User: The target is a bacterial peptide methionine sulfoxide reductase, MsrB, an enzyme that repairs oxidized methionine.

Its sequence: MTAREGGNPMPDAPRTYPQPDDETLRRVLTPLQFAVTRENATEPPFRNPTHDERREGLYVDVATGEPLFSSRDQFDAGCGWPSFSRPLDPGAVREREDTSHGMARTEVRSRSGDNHLGHLFDDGPPDRGGLRYCINSAALRFIPREKLKEEGYGEYEDRFR

The starting minibinder, 63 residues long: MRYERLLEWAKSLYPFYKKMADEGNPGAAEAAEILRRYITDPEGQRVLGNMTEKEFLRRFAPP

Co-folded model of the target and the binder:
Amino acid sequence: MTAREGGNPMPDAPRTYPQPDDETLRRVLTPLQFAVTRENATEPPFRNPTHDERREGLYVDVATGEPLFSSRDQFDAGCGWPSFSRPLDPGAVREREDTSHGMARTEVRSRSGDNHLGHLFDDGPPDRGGLRYCINSAALRFIPREKLKEEGYGEYEDRFR
Amino acid sequence: MRYERLLEWAKSLYPFYKKMADEGNPGAAEAAEILRRYITDPEGQRVLGNMTEKEFLRRFAPP
Repeated sequence: MTAREGGNPMPDAPRTYPQPDDETLRRVLTPLQFAVTRENATEPPFRNPTHDERREGLYVDVATGEPLFSSRDQFDAGCGWPSFSRPLDPGAVREREDTSHGMARTEVRSRSGDNHLGHLFDDGPPDRGGLRYCINSAALRFIPREKLKEEGYGEYEDRFR
Repeated sequence: MRYERLLEWAKSLYPFYKKMADEGNPGAAEAAEILRRYITDPEGQRVLGNMTEKEFLRRFAPP
């Protein structure tokens, strides 16, 4: 939550999104959310909360609230997991080499929490840059456009105009 | 050598999709059946032999 909207004494410094410790995360996250973000598990396809989300809005890190993706960059890749053509901002995610399953893939983690999000592929829409961020919905929390100000993300409202 | 790698990938991913299929996930059931055919069925093996690594990853690589 940001307190900027009420004439608060908020700092001019960039927002930070500190990661709670794992003990706290085990209490506040569901077992699936914890397994995905902290233990690199993969959620089931086609029955996750965001694969058919149609509303405009913001996807934030489920553990920290850090903004990660916009619905405007979301597309249906047909794979059963939410897919995005780019992160909300370039610094929101980081990449790491992954050779699990004998595959050379690029893992995507959140910058602030170092939470596992999913993997990056180069088979995305060519007219949107050719990239596909294939993300576990259990790593994300969706904030509908109309709730952005209420939830403290009012600075992101202009992204949806 | 590409075929052998794709077959290895199919064998590695099959248990993941099969488990979810057994738990009632229809999309996982479809993927599991396709992978099973790549592993065991002559027509499936022919399809796999003509598949690129990118095509395989697009269809079957989880997040």

What site does the binder cover?

Reply: It covers a mostly loop-built surface around target Trp81. Binder helix 1 lies against target Pro44, Trp81, His101 and Met103, while helix 4 meets Met103 and the acidic pair Asp122 and Asp123. The binder's C-terminal tail reaches target Thr42, Arg105, Phe121 and Cys134. None of these binders has been made or assayed, so all structures and outcomes are predictions. Each round mutates the template, meaning the best design so far.

User: What does Leu57Lys do in the first round?

Reply: Predicted binding is improved, and this becomes the template. In helix 4, leucine touches only target Met103. Lysine keeps that contact, reaches target Phe121 and hydrogen bonds to the Ala104 backbone. It probably suits the spot because it offers a greasy stem with a polar tip. Binder Phe56 also gains contact with target Met103 as binder Leu13 loses it.

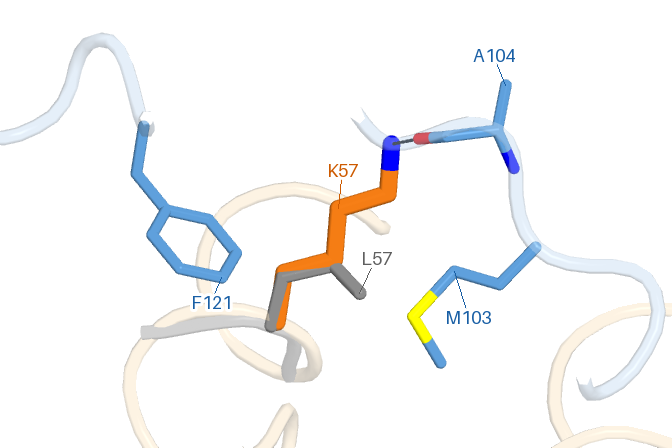
Leu57Lys, with the old side chain in gray, the new in orange, and target Met103, Ala104 and Phe121 in blue. Each close-up shows one of several predicted models, with close polar atoms joined by dashes; the text counts only contacts that most of the models share.

User: And Phe16Leu/Pro63Ala?

Reply: The modelled interface improves, so both mutations carry forward. In helix 1, Leu16 gives up phenylalanine's contact with target Thr42. At the tail's end, Ala63 covers less than proline but stays against target Trp81, Cys134 and Ile135, and its backbone adds a hydrogen bond to His119. That bond may help, though neither mutation can be credited alone.

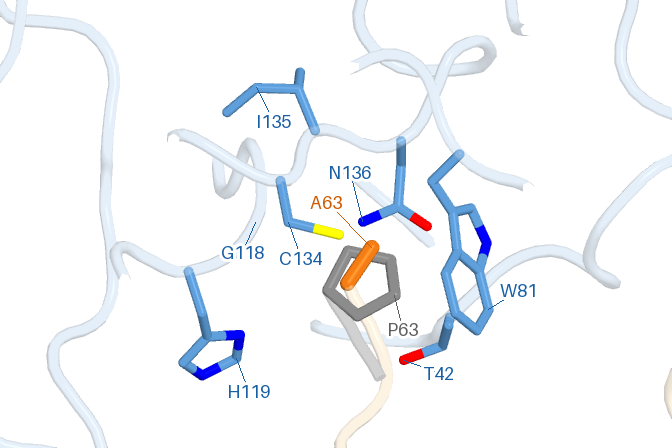
Pro63Ala beside target Thr42, Trp81, His119 and Cys134.

User: How does Ala61Met fare?

Reply: It is strongly disfavored by the calculation. In the tail, alanine rests on target Phe121, and methionine extends to Met103 as well. However, binder Phe56 loses target Met103, and binder Lys57 loses Ala104 and Phe121. The longer side chain seems to crowd out its neighbors.

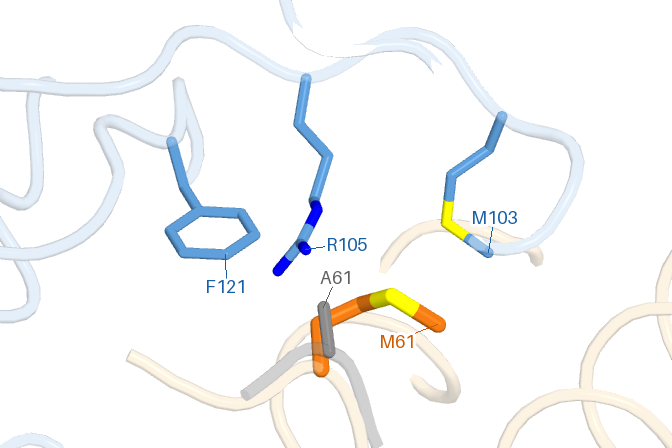
Ala61Met with target Met103, Arg105 and Phe121.

User: What about Ala61Leu/Ala63Pro?

Reply: Predicted binding is greatly reduced. Leu61 spreads from target Phe121 onto Met103 and Arg105, while Pro63 forfeits the bond to target His119. Binder Phe56 and Lys57 both leave target Met103, and the Ala104 bond breaks. This resembles the previous round's apparent crowding, although two mutations are involved.

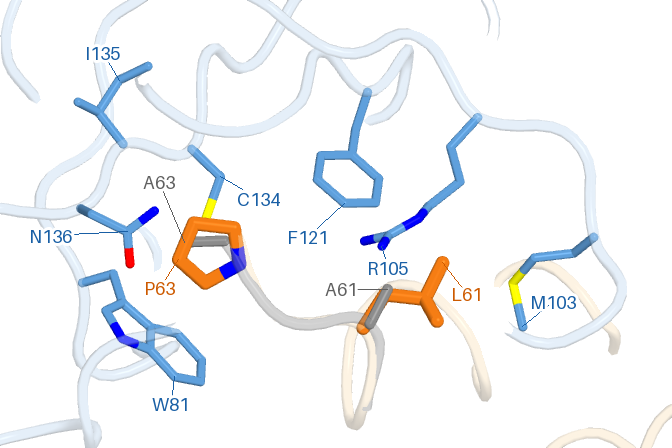
Ala61Leu/Ala63Pro among target Trp81, Met103, Arg105, Phe121 and Cys134.

User: What happens with Asn25Phe?

Reply: Predicted binding is essentially unchanged, and the template stays. This binder loop position keeps touching target Pro44 but loses its hydrogen bond to the Pro45 backbone. Binder Ala28 settles against target Pro45, which may compensate.

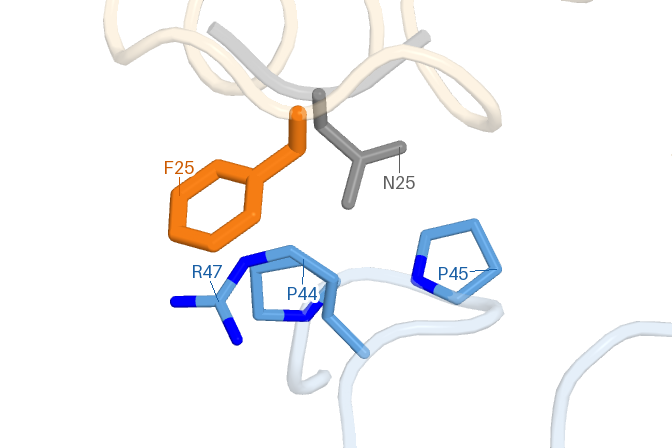
Asn25Phe near target Pro44, Pro45 and Arg47.

User: And Ser12Gln/Ala28Val/Ala63Phe?

Reply: This variant is far inferior by the score. It cannot be placed reliably on the target, so its contacts are unknown. In the template, Ser12 hydrogen bonds to target His101, Ala28 grazes target Pro45, and Ala63 nestles against target Trp81 and Cys134. A terminal ring might not fit, but any of the three could be responsible.

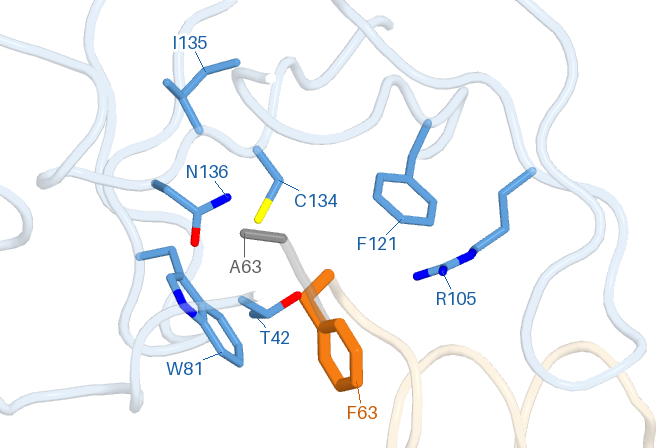
Ala63Phe with target Thr42, Trp81, Phe121 and Cys134.

User: What does Lys54Arg do?

Reply: The calculation has no real preference, so Lys54 remains. This helix 4 lysine leans on target Asp123, whereas arginine forms a salt bridge with Asp122 and a hydrogen bond to its backbone. The added bonds bring no evident gain, perhaps because water competes for such groups.

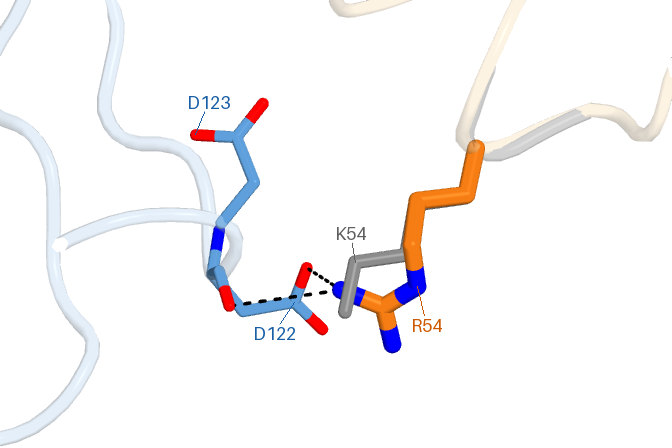
Lys54Arg beside target Asp122 and Asp123.

User: How about Ala28Leu/Lys54Arg/Pro62Trp?

Reply: The modelled interface deteriorates sharply. Leu28 meets target Pro45, and Arg54 pairs with target Asp122. In the tail, Trp62 keeps proline's partners and adds target His101 and Met103, but binder Met20 loses target Pro44 and binder Ala63 loses its His119 bond. Since Lys54Arg alone is neutral, bulk at 28 or 62 is the likelier cause.

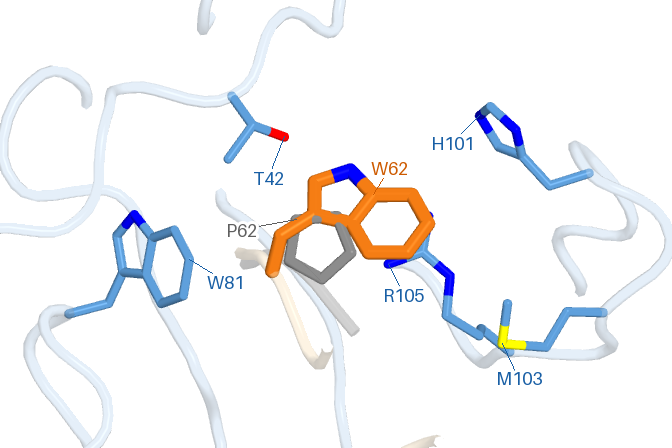
Pro62Trp among target Thr42, Trp81, His101, Met103 and Arg105.

User: What comes of Met1Ser/Ile34Glu/Arg58His?

Reply: It is superior by the score and becomes the template. Binder positions 1 and 34 have no lasting target contact before or after. In helix 4, Arg58 forms a salt bridge with target Asp123 but lies near the like-charged Arg132. His58 hydrogen bonds to Asp123 and touches target Cys79. Relief of repulsion is a plausible reason, though the other mutations may contribute.

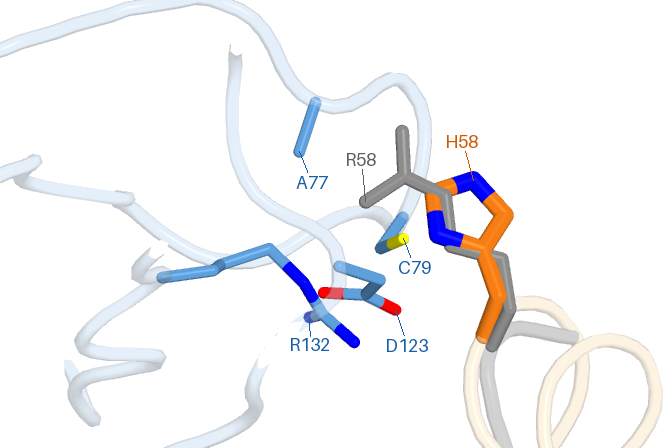
Arg58His with target Ala77, Cys79, Asp123 and Arg132.

User: And Ala31Leu?

Reply: The calculation favors it, and Leu31 joins the template. Alanine in helix 2 makes no stable target contact, while leucine brushes target Pro45 and Phe46. Binder Ala28 now rests on Pro45, though binder Pro62 loses target Trp81. Leucine may help seat the helix, but such light contacts explain the gain only partly.

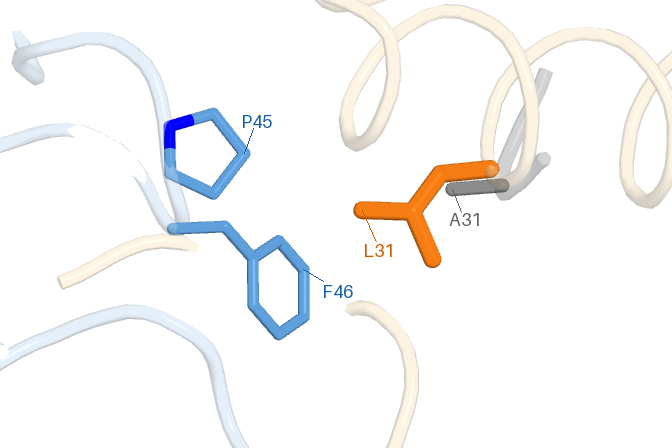
Ala31Leu near target Pro45 and Phe46.

User: What is the result of Ser12Phe/Tyr17Arg/Lys57Arg?

Reply: Predicted binding is much reduced, and no dependable pose emerges. The mutations remove the serine hydroxyl that bonds to target His101, the aromatic ring against target Trp81, and the lysine that bonds to target Ala104. Their separate effects cannot be told apart.

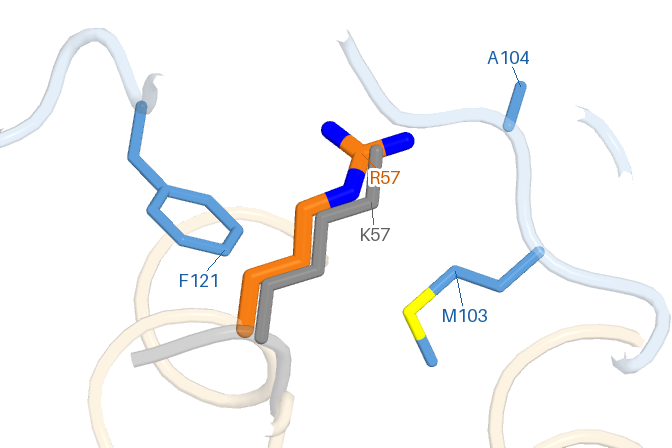
Lys57Arg with target Met103, Ala104 and Phe121.

User: How does Leu13Ser do?

Reply: It is far inferior by the score. Leucine in helix 1 lies against target His101, whereas serine merely skims Met103. Binder Ser12 also moves its hydrogen bond from the His101 side chain to its backbone. A sizeable nonpolar residue probably steadies the helix against this target loop.

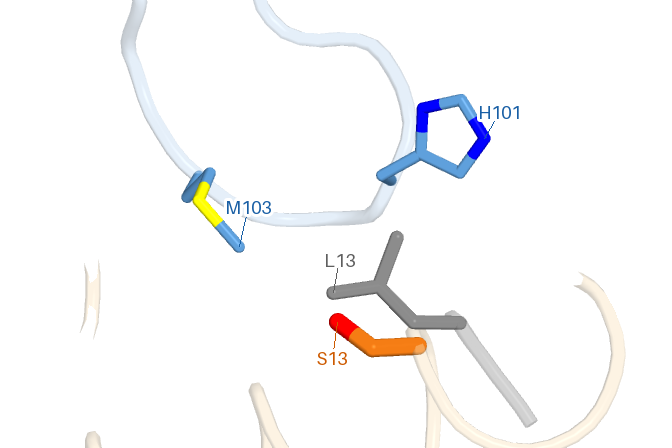
Leu13Ser beside target His101 and Met103.

User: And Pro26Arg/Lys54Ser?

Reply: The modelled interface is about as good as before, and neither mutation is kept. Arg26, in helix 2, drops proline's contact with target Arg47, and Ser54 gives up the template's salt bridge to target Asp122. Either these contacts matter little, or new ones, such as binder Lys57 with target Phe121, offset them.

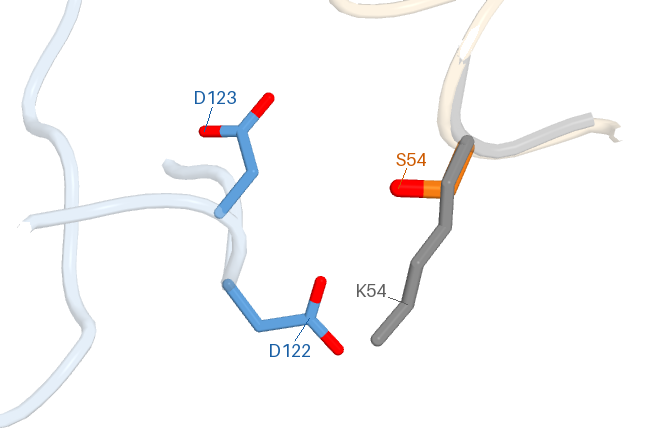
Lys54Ser near target Asp122 and Asp123.

User: What about Lys57Val?

Reply: The calculation heavily disfavors it. Valine is short and cannot replace lysine's hydrogen bond to target Ala104. It leaves target Met103 and touches Thr42 instead, while binder Pro26 loses target Arg47. That change of partners suggests the whole binder shifts.

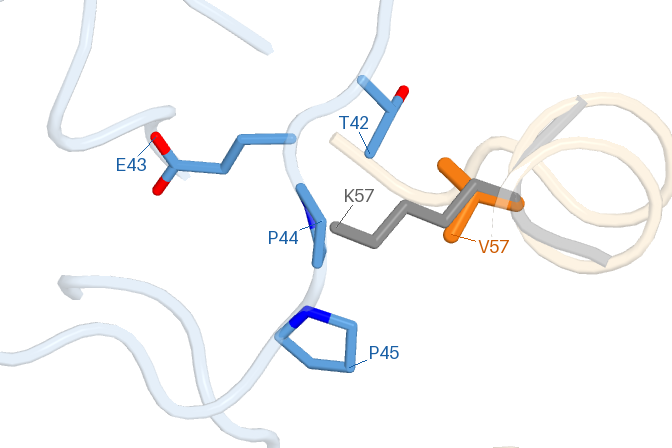
Lys57Val, with the old binder laid onto the new pose, beside target Thr42, Glu43, Pro44 and Pro45.

User: What does Phe56His/Lys57Met/Ala61Gly do?

Reply: The modelled interface deteriorates severely, leaving no trustworthy placement. In the template, Phe56 and Lys57 lie against target Met103, and Ala61 against target Phe121. The variant makes position 56 more polar, removes the hydrogen-bonding tip at 57 and probably loosens the tail, any of which could hurt.

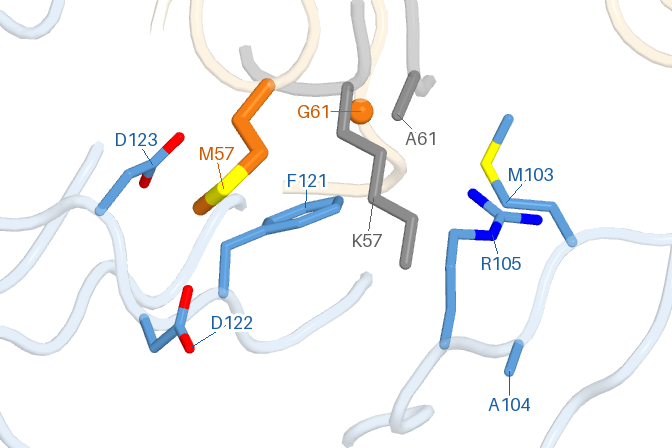
Lys57Met/Ala61Gly, with the variant laid onto the earlier design's pose, near target Met103, Ala104 and Phe121.

User: And Pro26Glu/Ala63Pro?

Reply: Predicted binding is about the same, so the template stands. Glu26 only grazes target Arg47, where proline makes fuller contact, and no salt bridge forms. Pro63 trades alanine's backbone hydrogen bonds to target Thr42 and His119 for wider contact with Thr42, Ile135 and Asn136.

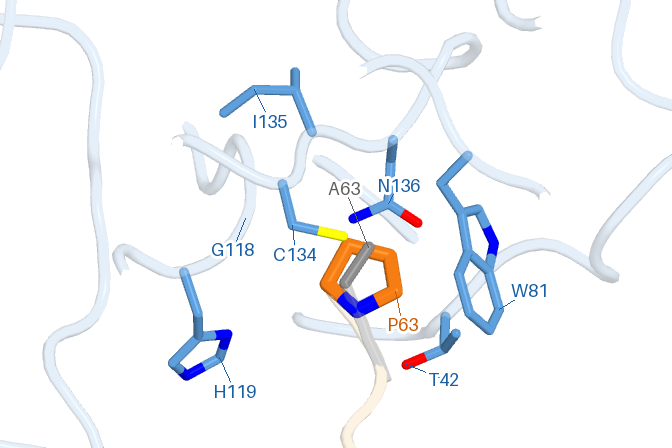
Ala63Pro with target Thr42, His119, Ile135 and Asn136.

User: What about Ala63Pro alone?

Reply: It is roughly level by the score, and Ala63 stays. The same exchange of hydrogen bonds for packing occurs and appears to balance out. This suggests Pro26Glu is also near neutral, and it cautions against crediting alanine for the gain from Phe16Leu/Pro63Ala.

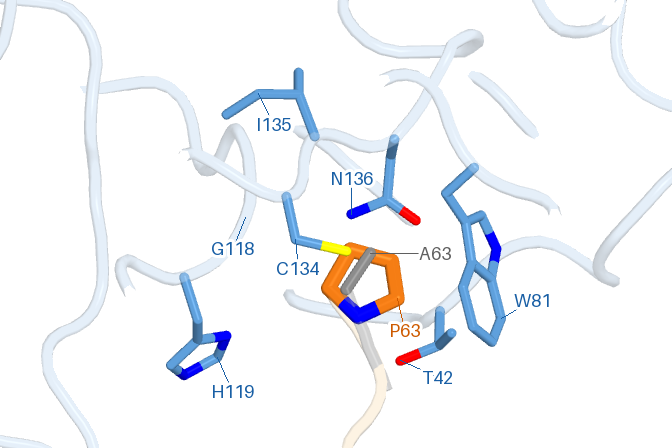
Ala63Pro among target Thr42, Trp81, His119 and Cys134.

User: And Ala63Tyr?

Reply: Predicted binding is sharply reduced. Tyrosine leaves alanine's place against target Trp81 and Cys134 and hydrogen bonds to His101 instead. Binder His58 also loses its packing with target Cys79 and Asp123. A recess that accepts alanine or proline is probably too tight for this ring.

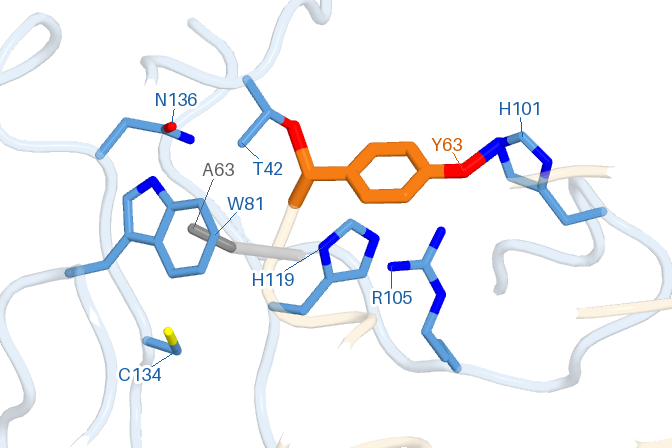
Ala63Tyr with target Thr42, Trp81, His101 and Cys134.

User: What happens with Met20Ala?

Reply: It is strongly disfavored by the calculation. Methionine reaches from helix 1 to target Pro44, while alanine touches Pro45 instead. Binder Asn25, Pro26 and Ala28 lose their packing against target Pro44, Arg47 and Pro45, respectively, although binder Leu16 gains contacts. The long side chain seems to keep this part of the binder aligned.

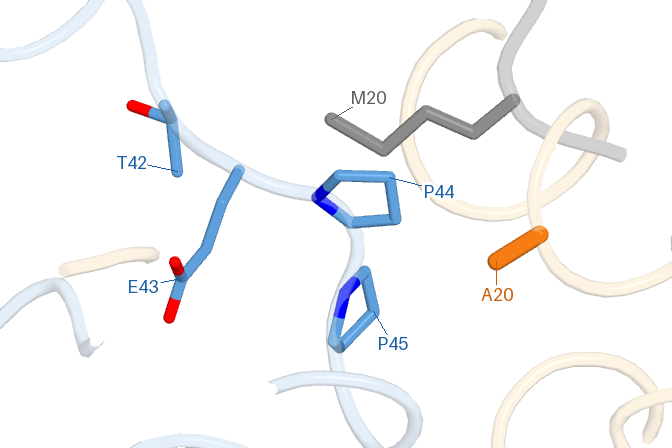
Met20Ala beside target Thr42, Glu43, Pro44 and Pro45.

User: Which design is best overall?

Reply: The template carrying Met1Ser/Phe16Leu/Ala31Leu/Ile34Glu/Leu57Lys/Arg58His/Pro63Ala is best. It is far superior to the start by the score, and its interface is predicted with confidence.

Its sequence: SRYERLLEWAKSLYPLYKKMADEGNPGAAELAEELRRYITDPEGQRVLGNMTEKEFKHRFAPA

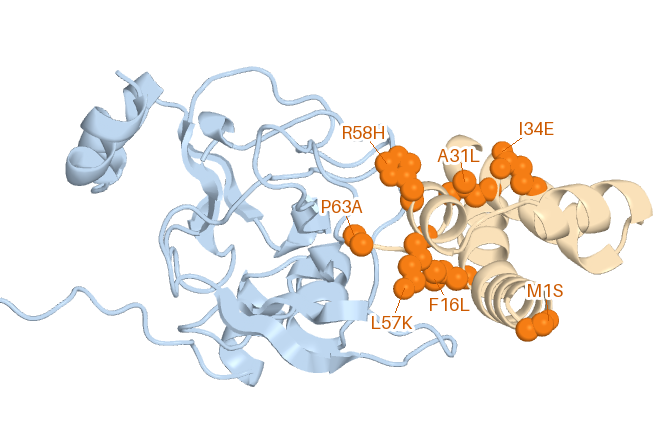
The final complex, with the target pale blue, the binder pale orange, and side chains that differ from the start as orange spheres.

User: What does this target want from a binder?

Reply: The predictions favor lysine at binder position 57, lying along target Met103 and bonding to the Ala104 backbone. They also favor substantial nonpolar side chains: binder Leu13 against target His101, Met20 against target Pro44, and Leu31 near target Pro45 and Phe46. Single mutations support each of these.

Histidine at binder position 58 appears to suit target Asp123 and the nearby Arg132, though it arrives with other mutations. Binder Trp9, Ser12, Tyr17, Phe56 and Pro62 also line the modelled interface, but none is varied alone. Binder positions 25, 26 and 54 look more tolerant.

In the tail, the predictions favor compact residues: alanine at 61 against target Phe121, and alanine or proline at 63 against target Trp81 and Cys134. They disfavor bulk at those two positions and the shorter side chains tried at 13, 20 and 57. An added contact seems to be worth little when it displaces those its neighbors already make.